Client: The target is a secreted protein from Fusarium.

Target sequence: MRFTGITAVFLAALVTDHVHANERCTNQLTNDWSRRYEAWSNSWVPNVDAVCGNLWSNLGQYPECAGVNDQYCGYDNGGSSLVWAFTTGSGCEARSVMDSWYWATKNQWGNIDCRQG

Starting minibinder: GPKKTYTVRLEVTVAYLDEDGNVEFEGPPRVNTFEVEAESEEEIIEFILDNPFEIAAALYSGEKVTGLDPEALPEPPPPNIPYLVTIDIEVEEN

In silico complex, binder last:
Amino acid sequence: MRFTGITAVFLAALVTDHVHANERCTNQLTNDWSRRYEAWSNSWVPNVDAVCGNLWSNLGQYPECAGVNDQYCGYDNGGSSLVWAFTTGSGCEARSVMDSWYWATKNQWGNIDCRQG
Amino acid sequence: GPKKTYTVRLEVTVAYLDEDGNVEFEGPPRVNTFEVEAESEEEIIEFILDNPFEIAAALYSGEKVTGLDPEALPEPPPPNIPYLVTIDIEVEEN
């Protein structure tokens, strides 16, 4: 048996989207140990159940974000956009939520910025 | 040449950069282990190094790399901020 190990690093730096604090996302501390995130798409998402599954799966990769309650992922009341909302530990950082959204949605229905302005 | 069976382990980490080029945030590493037939370990390494952003997109979307077919890989979404993909590759001939 042979074993070969290599590490490589690659930069992606070509597309500029202007996102702003609280861009389609709110982030509020509900108490000293709980934080509420609510995010939404800029347009209709045709396969909402699959996208929601990916959103939860990605969020769960961050240990500090793994436990959620009061969660919802699906169409809003008007059916015009995806809403992704949950309460989690106060240590769940906005960047973790934004990273989860970016990869789960393939950046197809608007990016979000959950950082407070 | 003849094909051999290899076990490949990928560990992929995406790190986001701030305006000064420093790492602002690093996602958790995503790990994918798969078996593949190839003529050499160099063929495997070349495939991975030729498709780093597609491999990152697969692993960060909850998908898996299962072989050396670049058409099976997802298209990476356009970046909204600069990021680095770090790929650790381990190849073992079975």
């Amino acid at each position: 048996m042979r074993f070969t190990g290599i590490t490589a690093v690659f930069l992606a730096a070509l597309v500029t989207d202007h996102v702003h604090a609280n861009e389609r996302c709110t982030n509020q501390l509900t108490n000293d140990w709980s934080r509420r995130y609510e995010a939404w798409s800029n347009s209709w998402v045709p396969n909402v159940d699959a996208v929601c599954g990916n959103l939860w799966s990605n969020l769960g990769q961050y240990p500090e974000c793994a436990g959620v309650n009061d969660q919802y992922c699906g169409y809003d009341n008007g059916g015009s956009s995806l809403v992704w909302a949950f309460t989690t530990g106060s240590g769940c950082e906005a960047r973790s939520v934004m990273d989860s959204w970016y990869w789960a949605t393939k950046n197809q229905w608007g990016n979000i910025d959950c950082r407070q302005g | 040449g003849p094909k051999k069976t290899y076990t490949v382990r990928l560990e992929v980490t995406v790190a986001y950069l701030d305006e000064d080029g420093n790492v602002e945030f690093e996602g958790p590493p995503r790990v994918n282990t798969f078996e593949v037939e190839a003529e050499s370990e160099e063929e495997i390494i070349e495939f991975i190094l030729d498709n780093p952003f597609e491999i990152a997109a697969a692993l960060y979307s909850g998908e898996k790399v299962t072989g050396l077919d670049p058409e099976a890989l997802p298209e990476p979404p356009p970046p909204n901020i600069p990021y680095l993909v770090t790929i650790d590759i381990e190849v073992e001939e079975n």

Consultant: Every binding outcome here rests on a computed assessment of a predicted structure, so neither structures nor outcomes are measured.

Client: The first round gives the binder threonine in place of Ile81, tyrosine in place of Pro82 and threonine in place of Ile87. Does that weaken or strengthen the association?

Consultant: It is predicted to weaken it greatly. In the starting binder, loop residues Ile81 and Pro82 only graze the target around Ala12, while Ile87, in the fourth strand, pairs its backbone with target Ala8. The variant has no reliable placement, so no single edit can be blamed.

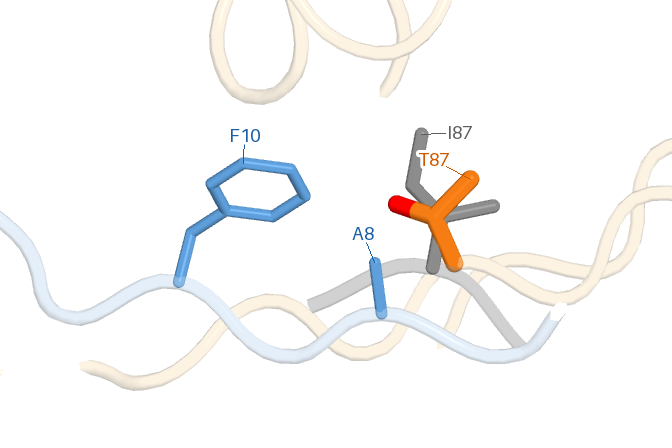
Threonine in place of Ile87 near target Ala8 and Phe10, with the old side chain gray, the new one orange and the target's residues blue. Here and below, any dashes link polar atoms that lie close in one sampled model; the text follows the consensus of the predictions, so the two can differ.

Client: Imagine the running best with phenylalanine in place of Pro82, methionine in place of Glu92 and leucine in place of Glu93. How does its affinity compare?

Consultant: Predicted affinity is far lower. Pro82 has little contact to lose, but at the end of the binder's fourth strand Glu92 rests on target Met1 and Glu93 pairs with the backbone of target Arg2. Where their replacements sit is too uncertain to say.

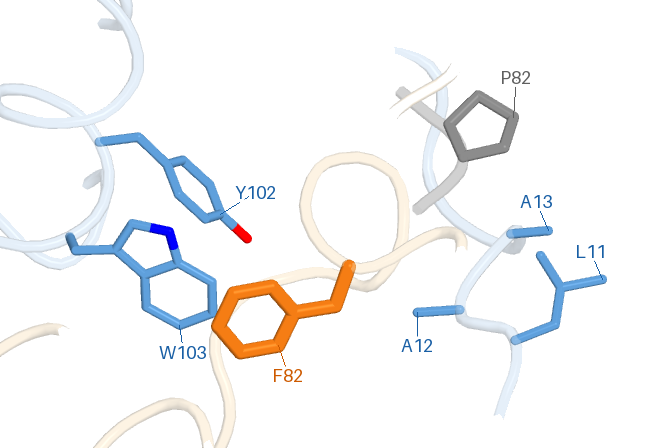
Phenylalanine in place of Pro82, overlaid on the earlier pose near target Leu11, Ala12 and Trp103.

Client: I'm curious whether alanine in place of Pro78, in a loop, leaves the target bound more firmly.

Consultant: No, much less firmly, as modelled. The backbone of Pro78 hydrogen-bonds to target Tyr102 and Asn107, and with alanine no convincing complex emerges. Proline's ring restricts the backbone, so it may hold the loop in shape for those bonds.

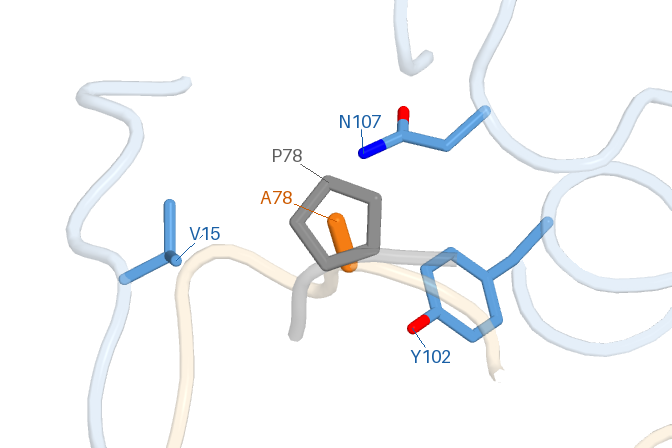
Alanine in place of Pro78, overlaid on the earlier pose near target Val15, Tyr102 and Asn107.

Client: Could histidine in place of Leu17, in the first strand, weaken the interaction?

Consultant: Yes, it is expected to weaken it severely. Leu17 only brushes target Leu11, so its contacts don't explain why the variant cannot be placed reliably. Perhaps the leucine supports the binder's own fold.

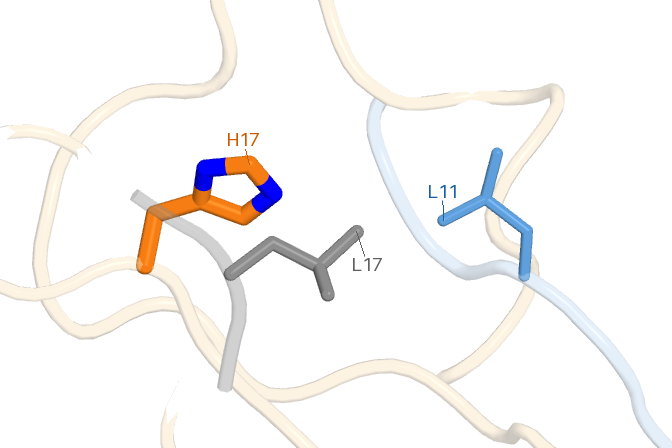
Histidine in place of Leu17, overlaid on the earlier pose beside target Leu11.

Client: If we put alanine in place of Pro28, also in a loop, does the binder hold on any differently?

Consultant: Yes, it is predicted to hold on better, and this becomes the running best. Ala28 lies against target Gln61 and Tyr62 as proline does, and adds a backbone hydrogen bond to Tyr62. Alanine has the amide hydrogen that proline lacks and a freer backbone, either of which could allow that bond.

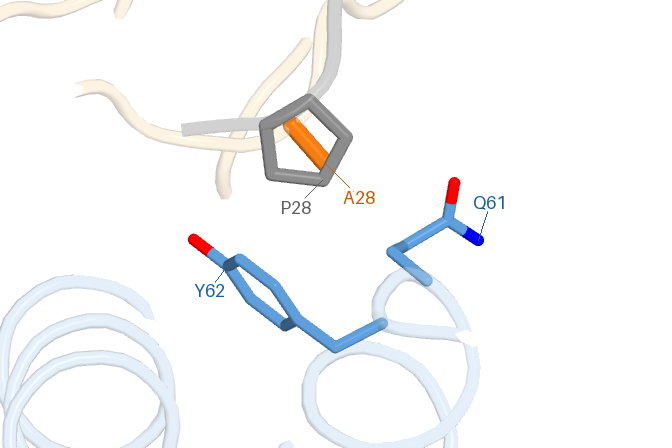
Alanine in place of Pro28, beside target Gln61 and Tyr62.

Client: Do leucine in place of Pro52 and tyrosine in place of Pro82 weaken or strengthen the association?

Consultant: They weaken it sharply in the prediction. Pro52, in the binder's second helix, sits against target Phe10, and Pro82 skims target Ala12. The variant's position is unresolved. Aromatics at 82 keep appearing in poor variants, but always with other edits, so their share is unknown.

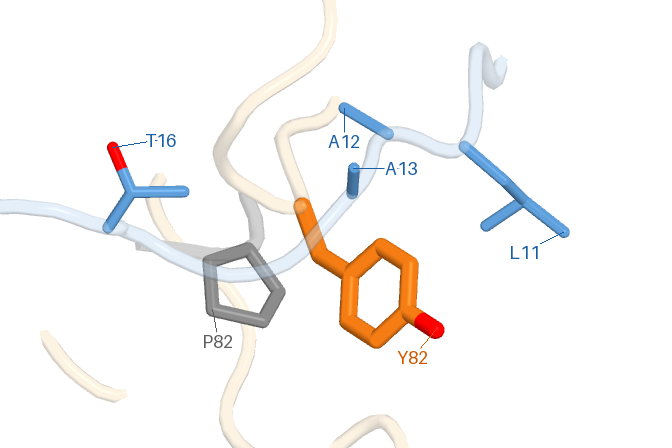
Tyrosine in place of Pro82, near target Leu11, Ala12, Ala13 and Thr16.

Client: Suppose the only edit to the running best is phenylalanine in place of Ser61, in the second helix. How does affinity compare?

Consultant: Computed affinity is far lower. Ser61 hydrogen-bonds to target Lys106 and the backbone of target Trp103. Phenylalanine removes the hydroxyl and adds bulk, which this version of the binder may be unable to accommodate, though there is no dependable complex to check that against.

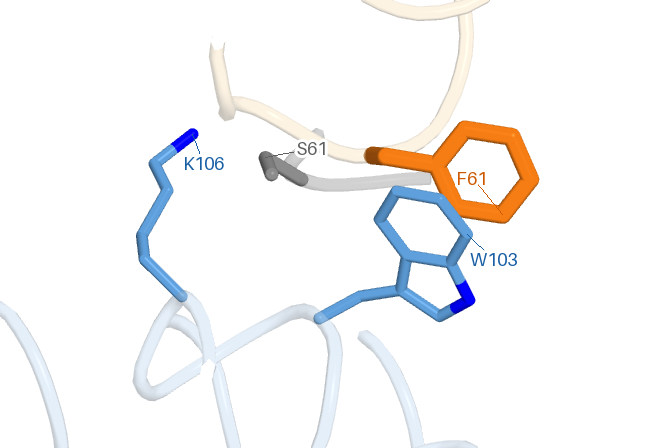
Phenylalanine in place of Ser61, overlaid on the earlier pose beside target Trp103 and Lys106.

Client: With Ala28 now present, does alanine in place of Pro78 leave the target bound more firmly?

Consultant: No, the predicted hold is again much weaker. Pro78 still makes its backbone bonds to target Tyr102 and Asn107 in the running best, and the alanine variant again finds no clear seat. The repeat supports a shaping role for this proline.

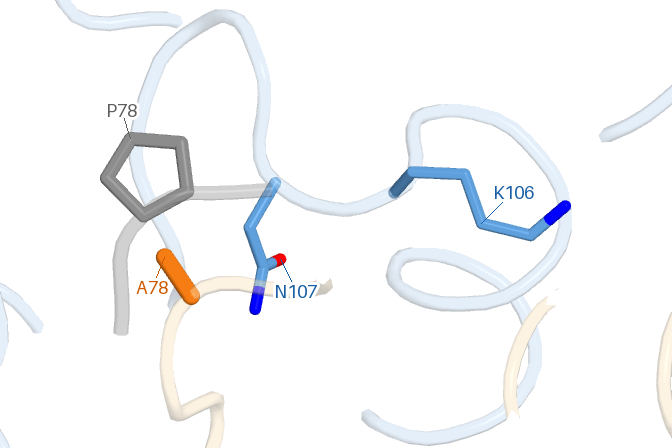
Alanine in place of Pro78, near target Lys106 and Asn107.

Client: Could isoleucine in place of Leu84, in the fourth strand, weaken the interaction?

Consultant: Yes, a large loss is predicted. Leu84 nestles against target Val9 and Leu11, whereas the variant yields no trustworthy arrangement. Isoleucine is the same size and also hydrophobic, but branches closer to the backbone, so shape may be what matters here.

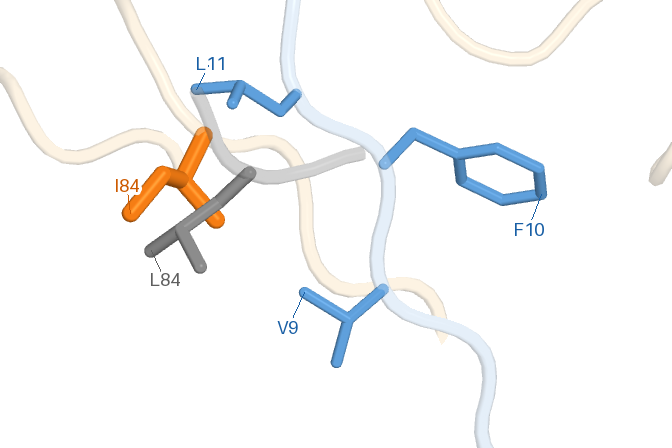
Isoleucine in place of Leu84, beside target Val9, Phe10 and Leu11.

Client: With methionine in place of Leu17, lysine in place of Glu24 and valine in place of Ile87, does the binder hold on differently?

Consultant: Yes, it is modelled as losing much of its hold. Glu24, in the second strand, forms salt bridges with target Arg95 and Arg115, which lysine could repel. But the edits also alter Leu17, close to target Leu11, and Ile87, paired with target Ala8. With no credible structure for the complex, charge reversal remains only a suspect.

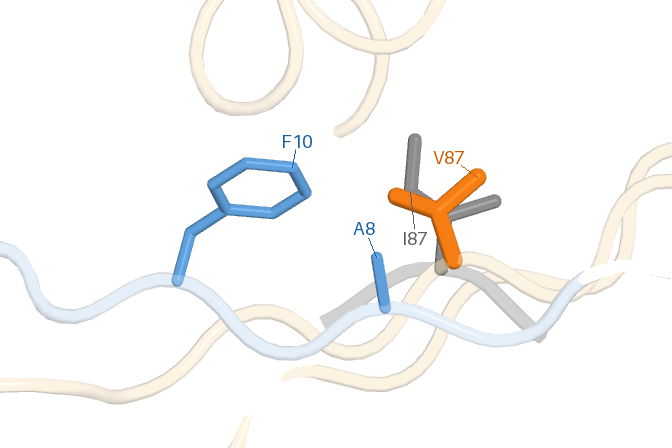
Valine in place of Ile87, near target Ala8 and Phe10.

Client: This round has tyrosine in place of Leu49, tyrosine in place of Ala57 and glycine in place of Pro77. Is the association weaker or stronger?

Consultant: Far weaker, by prediction. From the binder's helices, Leu49 meets target Phe10 and Ala57 meets target Trp103, while loop residue Pro77 lies against target Tyr102, Trp103 and Lys106. The new contacts cannot be read reliably. The tyrosines may crowd the interface, or glycine may slacken the loop.

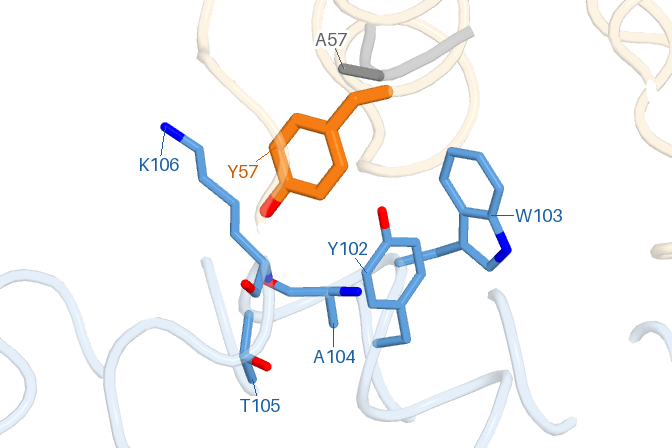
Tyrosine in place of Ala57, near the target stretch from Tyr102 to Lys106.

Client: Picture the running best with just leucine in place of Phe25, in the second strand. What happens to affinity?

Consultant: It is expected to fall steeply. The ring of Phe25 spreads across target Tyr62, Arg95, Ser96 and Asp99, and the leucine variant has no well-defined binding position. A smaller side chain without a flat face probably covers that patch poorly.

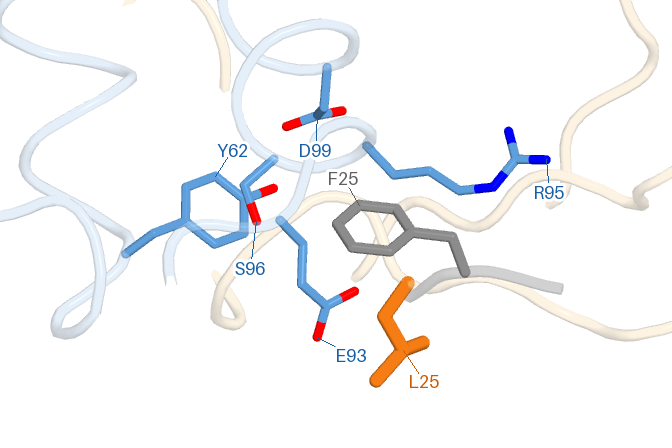
Leucine in place of Phe25, overlaid on the earlier pose near target Tyr62, Arg95, Ser96 and Asp99.

Client: I wonder whether tyrosine in place of Phe25, valine in place of Pro52 and arginine in place of Glu93 give a firmer hold.

Consultant: No, the predicted hold is less firm. Tyr25 keeps contact with target Arg95 and hydrogen-bonds to Ser96, but gives up the packing against Tyr62 and Asp99. Binder Val52 still meets target Phe10, while binder Arg93 loses the pairing with target Arg2. Binder Ile87 gains packing against target Ala8, yet the gains apparently fall short of the losses.

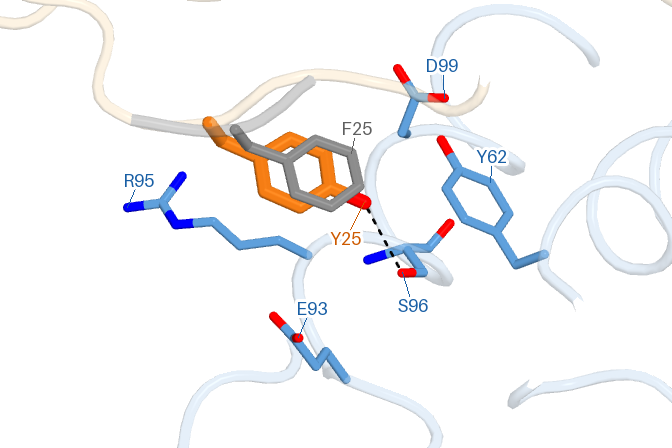
Tyrosine in place of Phe25, near target Tyr62, Arg95, Ser96 and Asp99.

Client: Could histidine in place of Asn80, asparagine in place of Asp88 and tryptophan in place of Glu90 weaken the interaction?

Consultant: Unlikely; they are predicted to strengthen it, and all three enter the running best. In the loop, His80 keeps asparagine's packing against target Tyr102 and Asn111 but drops its hydrogen bond to Asn111. In the fourth strand, Asn88 keeps the hydrogen bond to target Thr7 without the packing, and Trp90 takes over contact with target Phe3. Rings may suit these aromatic neighbours, but the contacts alone don't explain the gain.

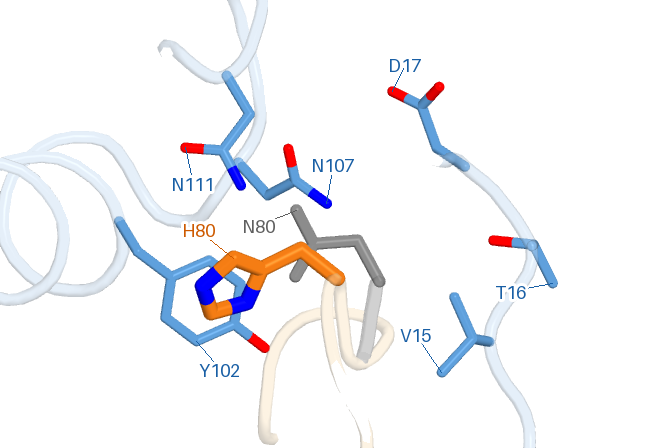
Histidine in place of Asn80, near target Asp17, Tyr102, Asn107 and Asn111.

Client: If we put asparagine back in place of His80, does the hold change?

Consultant: Yes, the modelled hold is far weaker, so His80 stays. Histidine sits against target Tyr102 and Asn111, whereas asparagine now only skims them and nearby residues. This round isolates position 80, and suggests that the ring fills the site better, at least with Asn88 and Trp90 present.

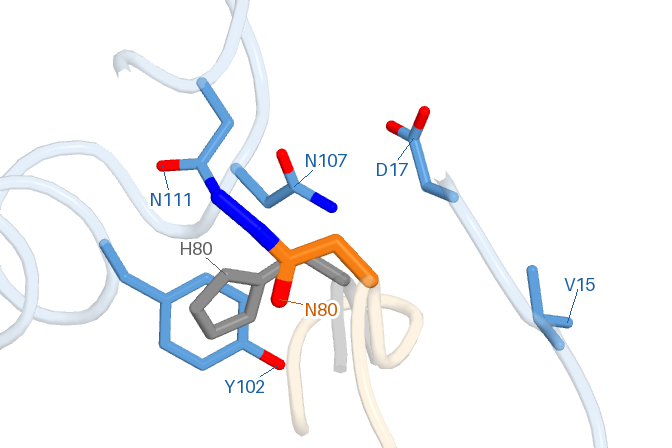
Asparagine in place of His80, near target Tyr102, Asn107 and Asn111.

Client: Do phenylalanine in place of Ser61, aspartate in place of Asn88 and glutamate in place of Trp90 weaken or strengthen the association?

Consultant: Neither; predicted binding is about the same, and the running best stands. Phe61 trades serine's hydrogen bonds for packing against target Trp103 and Lys106. Asp88 regains packing against target Thr7, and Glu90 leaves target Phe3, only grazing Thr4. The binder also loses Arg30's salt bridge to target Asp99, Ala57's contact with target Trp103 and Tyr60's backbone bond to target Asn58.

This variant differs from the much poorer one in round seven only by His80, so tolerance for Phe61 seems to depend on the rest of the interface.

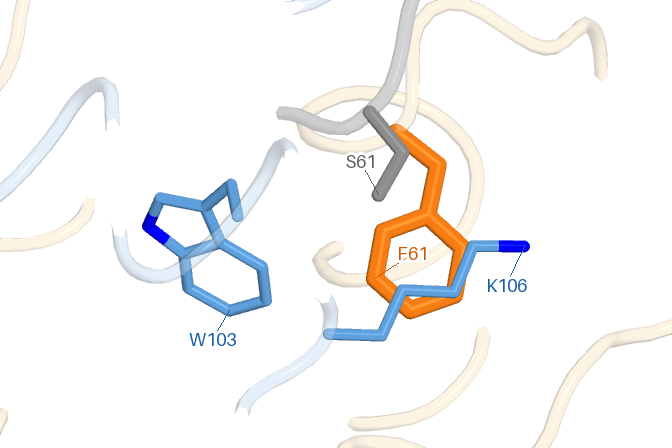
Phenylalanine in place of Ser61, beside target Trp103 and Lys106.

Client: Imagine the running best with only proline back in place of Ala28. How does its affinity compare?

Consultant: It is computed to be much lower. Proline still touches target Gln61 and Tyr62, but the backbone hydrogen bond to Tyr62 disappears. That mirrors round five and strengthens the inference that this bond matters.

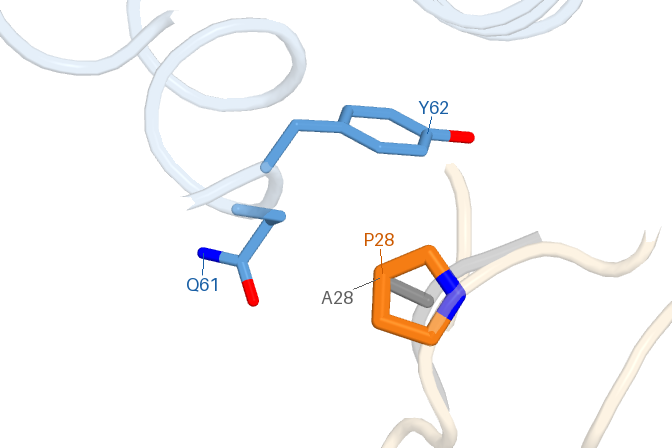
Proline in place of Ala28, beside target Gln61 and Tyr62.

Client: Does tryptophan in place of Phe53, in the second helix, leave the target bound more firmly?

Consultant: No, less firmly in the prediction. Both rings lie against target Phe10, Leu11 and Ala12. Elsewhere, binder His80 gains a backbone bond with target Asp17 but leaves Asn111, and binder Pro82 picks up target Leu14. The larger ring reaches no new partner and may displace its neighbours, though the contacts give no clear cause.

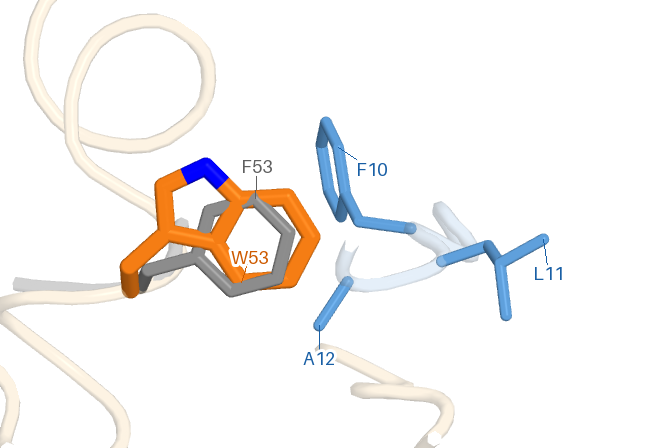
Tryptophan in place of Phe53, beside target Phe10, Leu11 and Ala12.

Client: If we swap in valine in place of Phe53 and phenylalanine in place of Ser61, does the binder hold on differently?

Consultant: Yes, it is predicted to hold on better, and both edits are kept. Val53 touches only target Ala12, releasing Phe10 and Leu11, while Phe61 again exchanges hydrogen bonds for packing against target Trp103 and Lys106. Binder His80 gains the backbone bond with target Asp17, and binder Arg30, Ala57 and Tyr60 lose the same contacts as in round sixteen. Less bulk at 53 may let the helix settle around more bulk at 61, but valine is never tried alone, so the credit belongs to the pair.

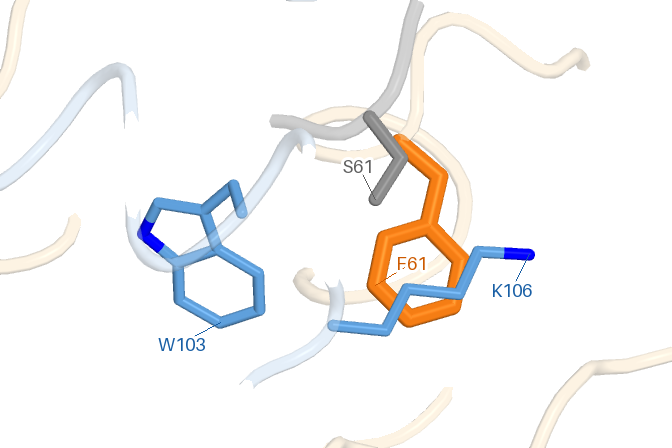
Phenylalanine in place of Ser61, next to target Trp103 and Lys106.

Client: Which design is best overall?

Consultant: That one, which is predicted to bind far better than the start. It carries Ala28, Val53, Phe61, His80, Asn88 and Trp90.

Final sequence: GPKKTYTVRLEVTVAYLDEDGNVEFEGAPRVNTFEVEAESEEEIIEFILDNPVEIAAALYFGEKVTGLDPEALPEPPPPHIPYLVTINIWVEEN

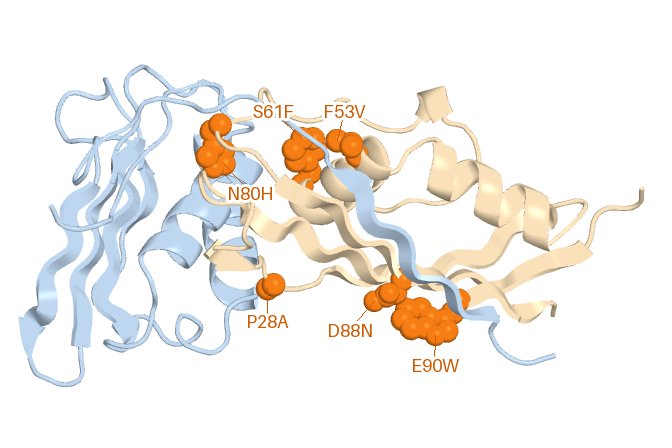
The whole final complex, with the target pale blue, the binder pale orange and the side chains that differ from the start as orange spheres.

Client: What does this target want from a binder?

Consultant: The predictions favor a binder strand, Tyr83 to Val91, whose backbone pairs with the target from Ala12 back to Thr4. They prefer leucine to isoleucine at 84, and keep nonpolar Ile45, Leu49 and Pro52 against target Ile6 or Phe10.

Around the target's helices, they favor phenylalanine at binder position 25, alanine at 28 with its backbone bond to target Tyr62, proline at 78 and histidine at 80. Binder Glu24 offers a negative charge to target Arg95 and Arg115, while binder Val14, Tyr16, Tyr60 and Pro77 gather around target Trp103. An aromatic at 61 is favored in company with His80 and the small Val53. The separate worth of Asn88 and Trp90 is unsettled.

The predictions argue against proline at 28, alanine at 78, leucine at 25, histidine at 17 and tryptophan at 53. Lysine at 24 and aromatics at 82 also deserve caution, though they appear only alongside other edits.